Interviewer: The target is large ribosomal subunit protein eL38 from Theileria parva.

Target sequence: MPKELKELKDYLSVLKRPDARSVVVYKKKSKGGLLSTKFKVRCSRYLYTFSVPNQVKAAKVEATIPSHLEKKVITNKKN

Starting antibody Fv, with heavy chain (HC) and light chain (LC) each numbered sequentially: VH: EVQLVQSGAEVKKPGESLKISCKGSGYDFGFYEIGWVRQMPGKGLEWMGIIILILSLIRYSPSFQGQVTISADKSITTAYLQWSSLKASDTAMYYCARQDKDHGLDYWGQGTLVTVSS VL: DIVMTQTPLSSPVTLGQPASISCRSSQSLLDLDGTTSLSWLQQRPGQPPRLLIYDVSNLFSGVPDRFSGSGAGTDFTLKISRVEAEDVGVYYCMQHLGGRVTFGGGTKVEIK

This is the structural model for those sequences.
């Protein structure tokens, strides 16, 4: 079952967990041209999602993904 | 420009404590990572461990677990490497370097020479 | 522990001639995003190491293009197309998969 993370501090708490394995960065372009970025953190039992609508903040969050976690970037080319 | 400036050379006796420093500038220090590397005289490079500053997490190489303490003070953009009781075999050059997921160890400090002799 | 095996131990070269350094990892360095966590460092005499190449083949900022990297999986190569006097030093391969780092044993490049 996915869990939604609302604040940056909650996202960082999940990244700190010993069972955190990877972060998938989903970038989706909506029909209005807005870029939507979601950070999905895979842990042993749950997949946590941190949605960052601000593009500047999302770029910073992506740039600071810690080196011990696996990272994958998925960009959805379709509307 | 990213810079890492380390504290000066140290001459110590066995059994003494020591804390050396690595001050970062030119980037958002608390959001990134610092690794520590030992180079014994005439030898290669050995990774000692990492502090993941954004998470306040520390991970050690198995060879160095329990031998040193890695820490930081984000308010002064400084990372530390510390011994509670130095041994002669701790004589080496010690480097800090910024650790990056894509680059590995990309920006290096100038090094701190630690000499431990009786 | 990922073991990095580097050859040769020493590479004496004539100025202007090429040099080639090999590095082998004990397991694949491929990450989920398709990048490979393999970098090359140069340590000139009396200096700290500096990053030359990352992700197998990408030149780091300020590194001249006579340096090149290649390889895949577990086998990697650093080449210097024309060795200059300033290229004297020790070269290390470095893996950083999963945030843990190990180095090759180093290759000393010197002018003969």
């Amino acid at each position: 079952m996915p869990k939604e993370l609302k604040e940056l501090k909650d996202y960082l708490s999940v990244l700190k967990r010993p069972d955190a394995r990877s972060v998938v960065v989903y970038k989706k372009k909506s029909k209005g041209g807005l870029l939507s970025t979601k950070f999905k953190v895979r842990c042993s039992r749950y997949l946590y999602t941190f949605s960052v609508p601000n593009q500047v903040k999302a770029a910073k969050v992506e740039a600071t993904i810690p080196s011990h976690l696996e990272k994958k970037v998925i960009t959805n080319k379709k509307n | 420009e990213v810079q890492l400036v380390q504290s000066g050379a140290e001459v110590k006796k066995p059994g003494e404590s020591l804390k050396i420093s690595c001050k970062g500038s030119g980037y958002d220090f608390g959001f990134y990572e610092i690794g520590w590397v030992r180079q014994m005289p005439g030898k290669g490079l050995e990774w000692m461990g990492i502090i993941i500053l954004i998470l306040s997490l520390i991970r050690y190489s198995p060879s160095f677990q329990g031998q040193v303490t890695i820490s930081a003070d984000k308010s002064i953009t400084t990372a530390y490497l510390q011994w509670s009781s130095l041994k002669a075999s701790d004589t080496a050059m010690y480097y800090c370097a910024r650790q990056d997921k894509d680059h590995g160890l990309d920006y290096w400090g100038q090094g701190t020479l630690v000499t431990v002799s009786s | 522990d990922i073991v990095m095996t580097q050859t040769p131990l020493s590479s004496p070269v004539t100025l202007g001639q090429p040099a080639s350094i090999s590095c082998r990892s004990s397991q694949s360095l491929l990450d989920l995003d398709g990048t490979t966590s393999l970098s090359w460092l140069q340590q000139r005499p009396g200096q700290p190491p500096r990053l030359l190449i990352y992700d197998v083949s990408n030149l780091f900022s300020g590194v001249p293009d006579r340096f090149s990297g290649s390889g895949a999986g577990t086998d990697f190569t650093l080449k210097i197309s024309r060795v200059e006097a300033e290229d004297v030093g020790v070269y290390y391969c470095m893996q950083h998969l999963g945030g843990r780092v190990t180095f090759g044993g180093g290759t000393k490049v010197e002018i003969k």

Designer: All the structures and binding effects here are predicted by computation, and none is measured.

Interviewer: The first trial is HC L55A, in CDR-H2. Leu55 rests against target Leu12, Leu15 and Pro66, and its backbone hydrogen-bonds to target Lys16. Does alanine give the target a stronger partner?

Designer: No, a far weaker one is predicted, and the antibody no longer has a reliable placement on the target. Alanine is probably too short to cover that hydrophobic patch. The starting design remains the parent, meaning the best design so far.

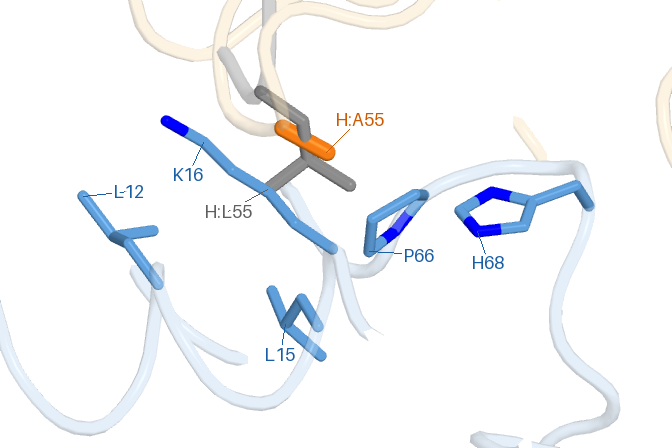
HC L55A near target Leu12, Leu15, Lys16, Pro66 and His68, with the old side chain gray, the new one orange and target residues blue. Dashes in these pictures mark polar contacts in a single prediction; the discussion ignores those that don't recur across predictions.

Interviewer: LC Leu32, in CDR-L1, lies against target Glu70. Does L32T enhance binding?

Designer: No, predicted binding is about the same. Threonine keeps that contact and adds a hydrogen bond to the backbone of target Lys71, while HC Leu55 loses its bond to target Lys16. The gains and losses may cancel, and the parent stays.

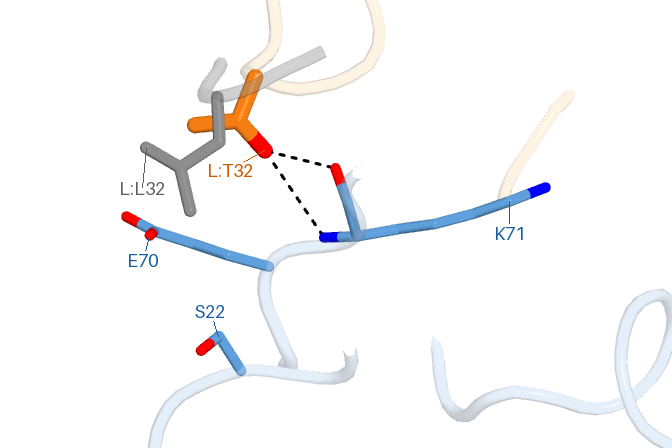
LC L32T with target Ser22, Glu70 and Lys71.

Interviewer: HC Lys101, in CDR-H3, touches target Ser67, Glu70 and Lys71 and hydrogen-bonds to the backbone of target Leu69. Would K101Y make the binder better?

Designer: Probably not; it looks far worse, and no dependable binding arrangement emerges. The site likely suits a flexible, positively charged hydrogen-bond donor, which a rigid aromatic ring replaces poorly.

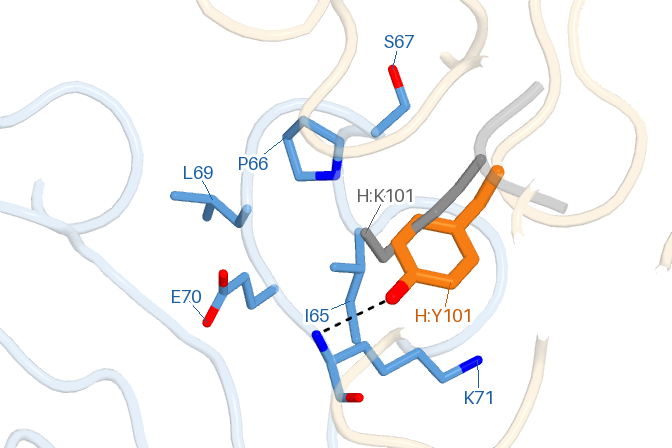
HC K101Y with target Ile65, Pro66, Ser67, Leu69, Glu70 and Lys71.

Interviewer: LC Leu59, in CDR-L2, has no consistent contact with the target. Is binding increased, decreased or unchanged by L59R?

Designer: Essentially unchanged, by prediction. Arginine makes no lasting contact either, so the position seems too remote to matter. Leucine stays.

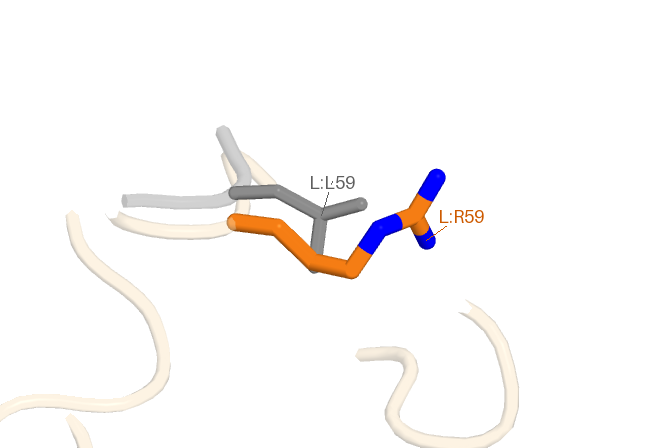
LC L59R, with no target residue near enough to draw.

Interviewer: LC Gly98, in CDR-L3, just grazes target Ser67 and His68. What would you anticipate from G98N?

Designer: A slight improvement in predicted binding. Asparagine brushes the same residues and also target Glu70, though such faint contacts do not clearly explain the gain. LC G98N joins the parent.

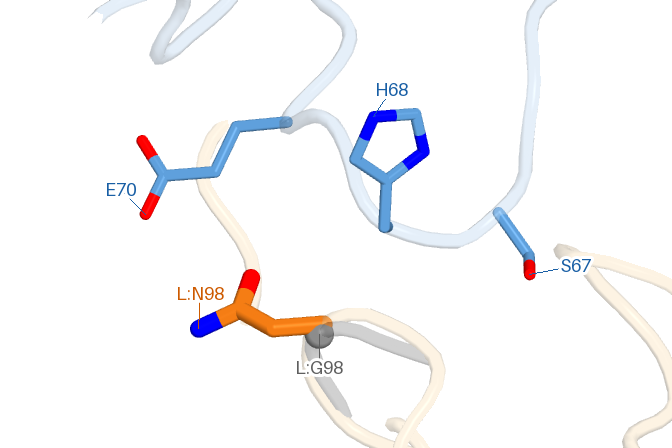
LC G98N with target Ser67, His68 and Glu70.

Interviewer: HC Glu33, in CDR-H1, sits against target Ser67 and hydrogen-bonds to both its backbone and its side chain. Could you check whether E33Q makes a stronger partner than the parent?

Designer: It is predicted to be a much weaker one. Glutamine keeps the same bonds to target Ser67, so the local contacts do not explain the drop. Others shift, with HC Ile54 leaving target Thr64 and HC Lys101 leaving target Glu70. The negative charge itself may matter, since a carboxylate generally accepts stronger hydrogen bonds than an amide. Glutamate stays.

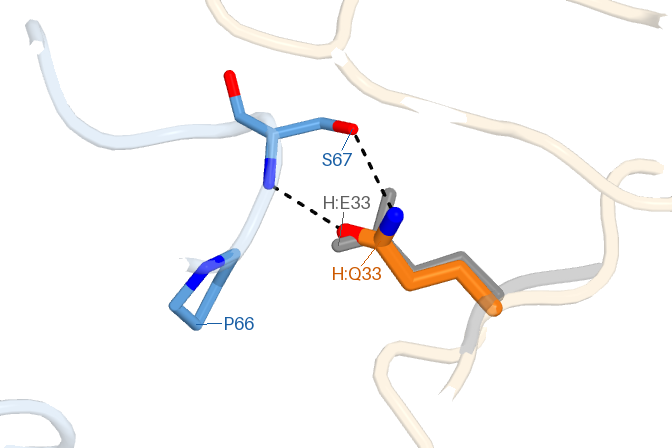
HC E33Q with target Pro66 and Ser67.

Interviewer: HC Leu55 still covers target Leu12, Leu15 and Pro66 in the parent. Does the L55D variant enhance binding?

Designer: No, it sharply reduces predicted binding and leaves the antibody's placement uncertain. Burying a charge against hydrocarbon is costly, and together with the alanine result this suggests that the patch needs a sizeable nonpolar side chain.

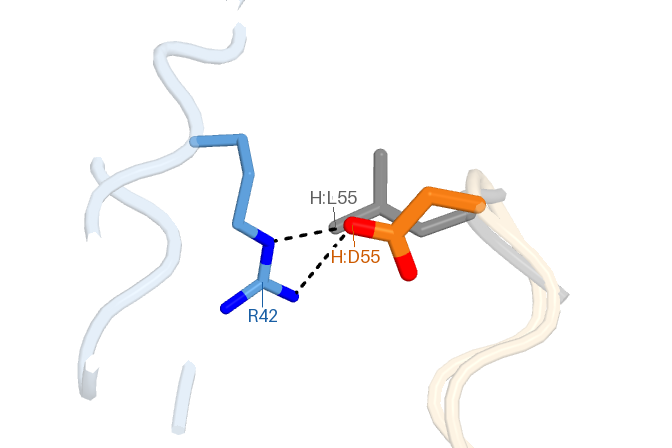
HC L55D with target Arg42, the old binder being overlaid on the new pose.

Interviewer: HC Gln99, in CDR-H3, makes only glancing contact with target Ser67. Would Q99H make the binder better?

Designer: Probably not; it looks unchanged. Histidine is just as peripheral. HC Lys101 gains a bond to the backbone of target Ser67 while some packing on target Thr64 and Glu70 disappears, perhaps an even trade. The mutation is not kept.

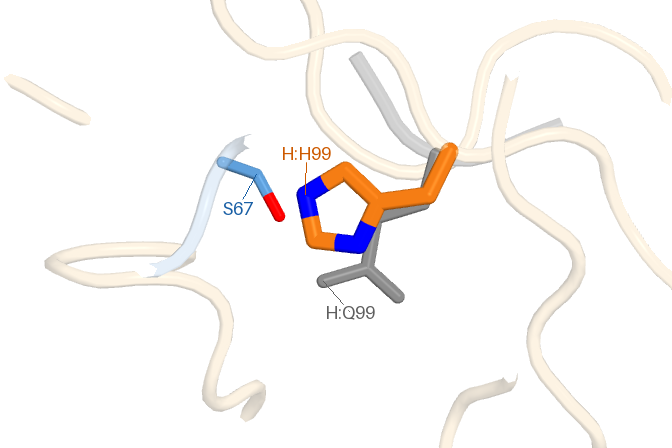
HC Q99H with target Ser67.

Interviewer: LC Asp33, in CDR-L1, shares a backbone-to-backbone hydrogen bond with target Lys71. How would you classify the effect of D33N on binding?

Designer: As a predicted increase. Asparagine instead lies against target Lys72 and hydrogen-bonds to the backbone of target Val73. The close approach of LC Asp31 to target Glu70, both negative, also disappears, and HC Lys101 gains a bond to the backbone of target Ser67. A less acidic loop may settle more comfortably along this target strand. LC D33N is carried forward alongside G98N.

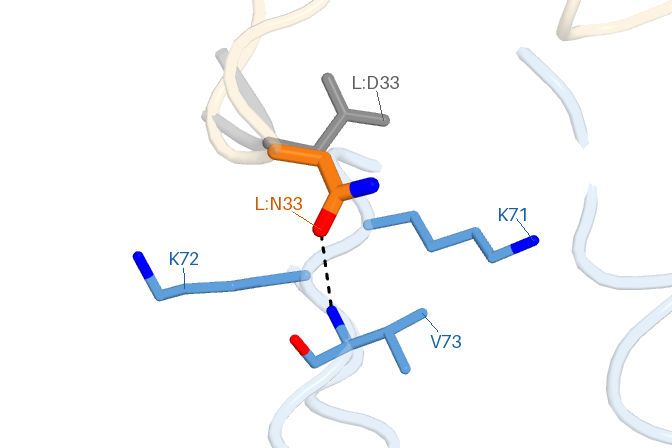
LC D33N with target Lys71, Lys72 and Val73.

Interviewer: HC Asp28, in CDR-H1, forms a salt bridge with target Lys60. What do you expect from reversing the charge with D28K?

Designer: Essentially no change in predicted binding. Lysine finds no stable contact, and HC Phe31 also loses touch with target Lys60. The bridge may contribute little, as is common where water competes for the charges. The parent stands.

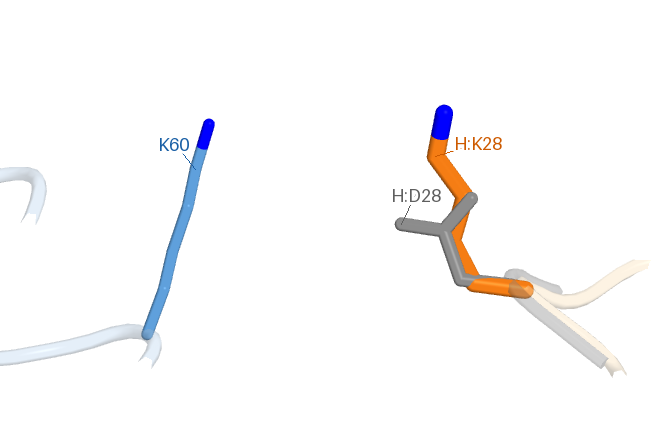
HC D28K with target Lys60.

Interviewer: In the same loop, HC Tyr32 leans on target Thr64. Does Y32T give the target a stronger partner?

Designer: No, a weaker one in the prediction. Threonine makes no regular contact, and the HC Asp28 salt bridge goes too, along with the hydrogen bonds from HC Leu55 to target Lys16 and from HC Lys101 to target Ser67. The ring may help seat the heavy chain as a whole, and it stays.

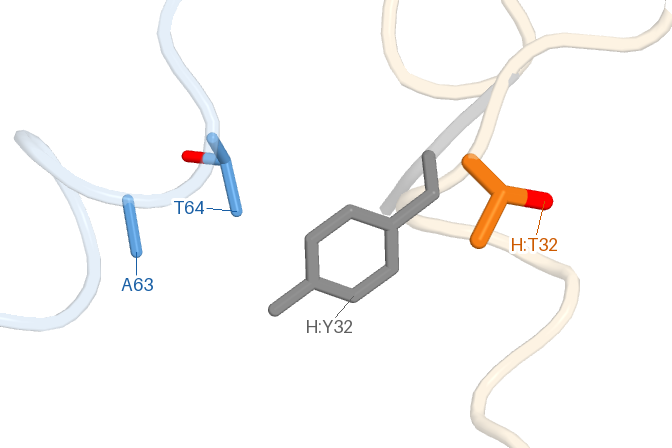
HC Y32T with target Ala63 and Thr64.

Interviewer: HC Ser56, in CDR-H2, scarcely reaches target Lys16. Does S56A enhance binding?

Designer: No, modelled binding is practically unaltered. Alanine makes the same faint contact, so the hydroxyl appears dispensable, but its removal earns no place in the parent.

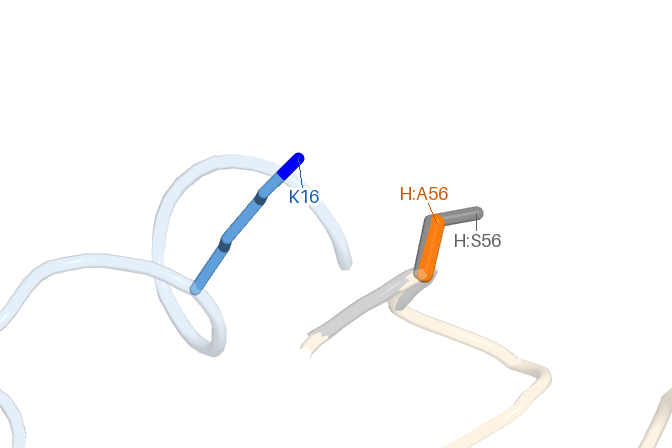
HC S56A with target Lys16.

Interviewer: HC Gln99 still only skims target Ser67. Would Q99H make the binder better now that the parent carries LC D33N?

Designer: Probably not; again it looks unchanged. Histidine stays at the margin. HC Lys101 picks up target Ile65, while HC Asp28 and Tyr32 lose their target contacts. The position seems to tolerate either residue in both backgrounds, and glutamine remains.

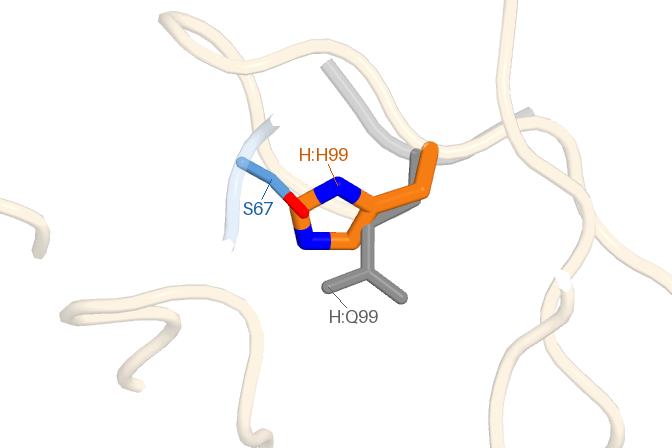
HC Q99H beside target Ser67.

Interviewer: HC Ile52, in CDR-H2, nestles against target Pro66 and His68. Does I52R leave binding increased, decreased or unchanged?

Designer: Greatly decreased, according to the prediction. Arginine hydrogen-bonds to the backbone of target Ala63, Thr64 and Ile65 and touches target Thr64 and Pro66. However, HC Asp28 and Phe31 lose target Lys60, and HC Tyr32 loses target Thr64. A long, charged side chain probably disrupts a snug nonpolar fit at a cost that new bonds cannot repay. Isoleucine stays.

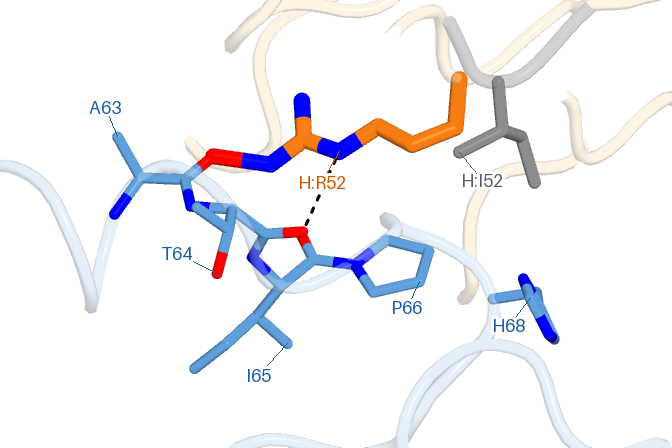
HC I52R with target Ala63, Thr64, Ile65, Pro66 and His68.

Interviewer: HC Lys101 now hydrogen-bonds to the backbone of target Ser67 and Leu69 and lies against target Ser67 and Lys71. What outcome would you anticipate for K101R?

Designer: A slight computed improvement. Arginine keeps the packing and bonds to the backbone of target Ile65, Pro66 and Leu69. Unlike tyrosine, it preserves charge and flexibility, and its guanidinium group likely suits these clustered carbonyls. Its nearness to the positive target Lys71 may limit the gain. HC K101R enters the parent.

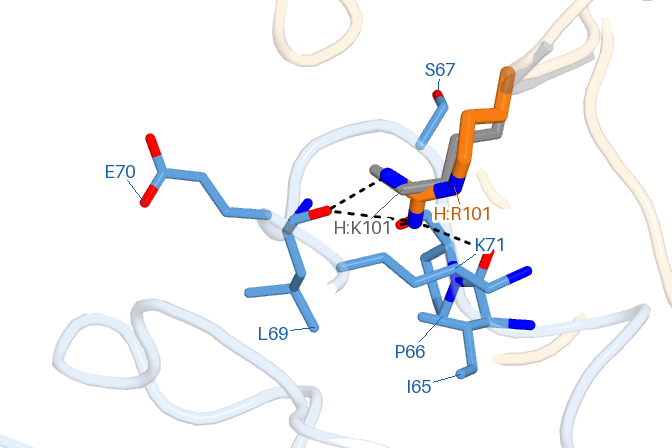
HC K101R with target Ile65, Pro66, Ser67, Leu69, Glu70 and Lys71.

Interviewer: The backbone of LC Gly99, in CDR-L3, hydrogen-bonds to that of target Ser67. Does G99N make a stronger partner than the parent?

Designer: No, a weaker one is expected. Asparagine bonds to target Ser67 and presses against it and target His68, but the link between the backbones is lost. Glycine's small size or flexibility probably permits that close approach, and it is retained.

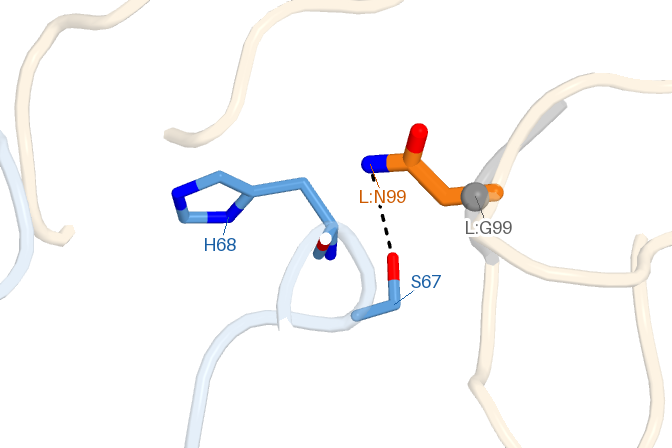
LC G99N with target Ser67 and His68.

Interviewer: HC Ile50, in CDR-H2, lightly brushes target Ser67. Does I50N enhance binding?

Designer: No, predicted binding hardly moves. Asparagine is equally marginal, apparently not placed to use its polar group on the target. The parent is kept.

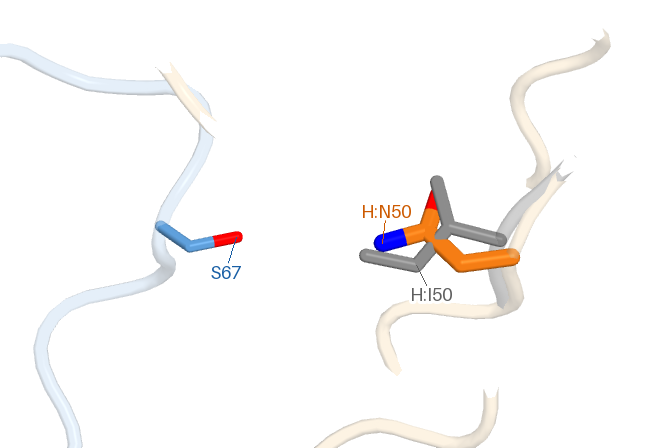
HC I50N with target Ser67.

Interviewer: Which design ranks best overall?

Designer: The one carrying LC G98N, LC D33N and HC K101R. It is predicted to bind far better than the start, and its interface is modelled with confidence.

Its sequence is: VH: EVQLVQSGAEVKKPGESLKISCKGSGYDFGFYEIGWVRQMPGKGLEWMGIIILILSLIRYSPSFQGQVTISADKSITTAYLQWSSLKASDTAMYYCARQDRDHGLDYWGQGTLVTVSS VL: DIVMTQTPLSSPVTLGQPASISCRSSQSLLDLNGTTSLSWLQQRPGQPPRLLIYDVSNLFSGVPDRFSGSGAGTDFTLKISRVEAEDVGVYYCMQHLNGRVTFGGGTKVEIK

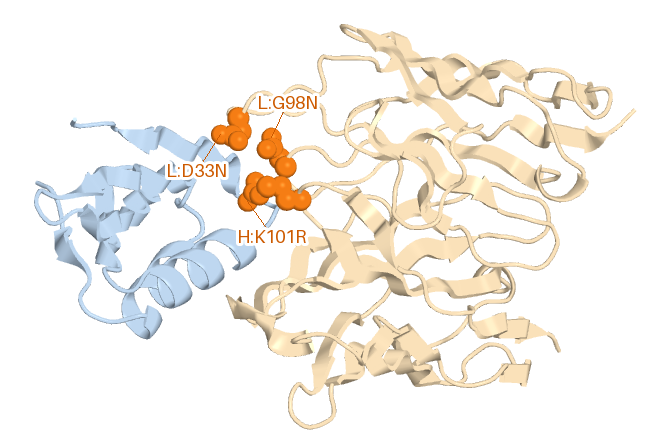
The whole final complex, with the target pale blue, the binder pale orange and the side chains that differ from the start as orange spheres.

Interviewer: What does this target want from a binder?

Designer: The predictions favor hydrogen bonds to the target loop from Ile65 to His68, with nonpolar packing beside them. At that loop they prefer a charged glutamate at HC 33, glycine at LC 99 and a long, positive donor at HC 101, with arginine slightly ahead of lysine. For packing, they favor HC Leu55 on target Leu12, Leu15 and Pro66, HC Ile52 on target Pro66 and His68, and HC Tyr32 on target Thr64. Along the target strand ending at Val73, neutral asparagine is preferred to aspartate at LC 33, and asparagine at LC 98 adds a little.

The mutations tried at HC 28, 50, 56 and 99 and at LC 32 and 59 make little predicted difference. The predictions argue against shrinking or charging HC Leu55, placing arginine at HC 52, neutralizing HC Glu33, trading HC Tyr32 for a small residue, putting tyrosine at HC 101, or crowding LC Gly99 with a side chain, even where the replacement offers new hydrogen bonds.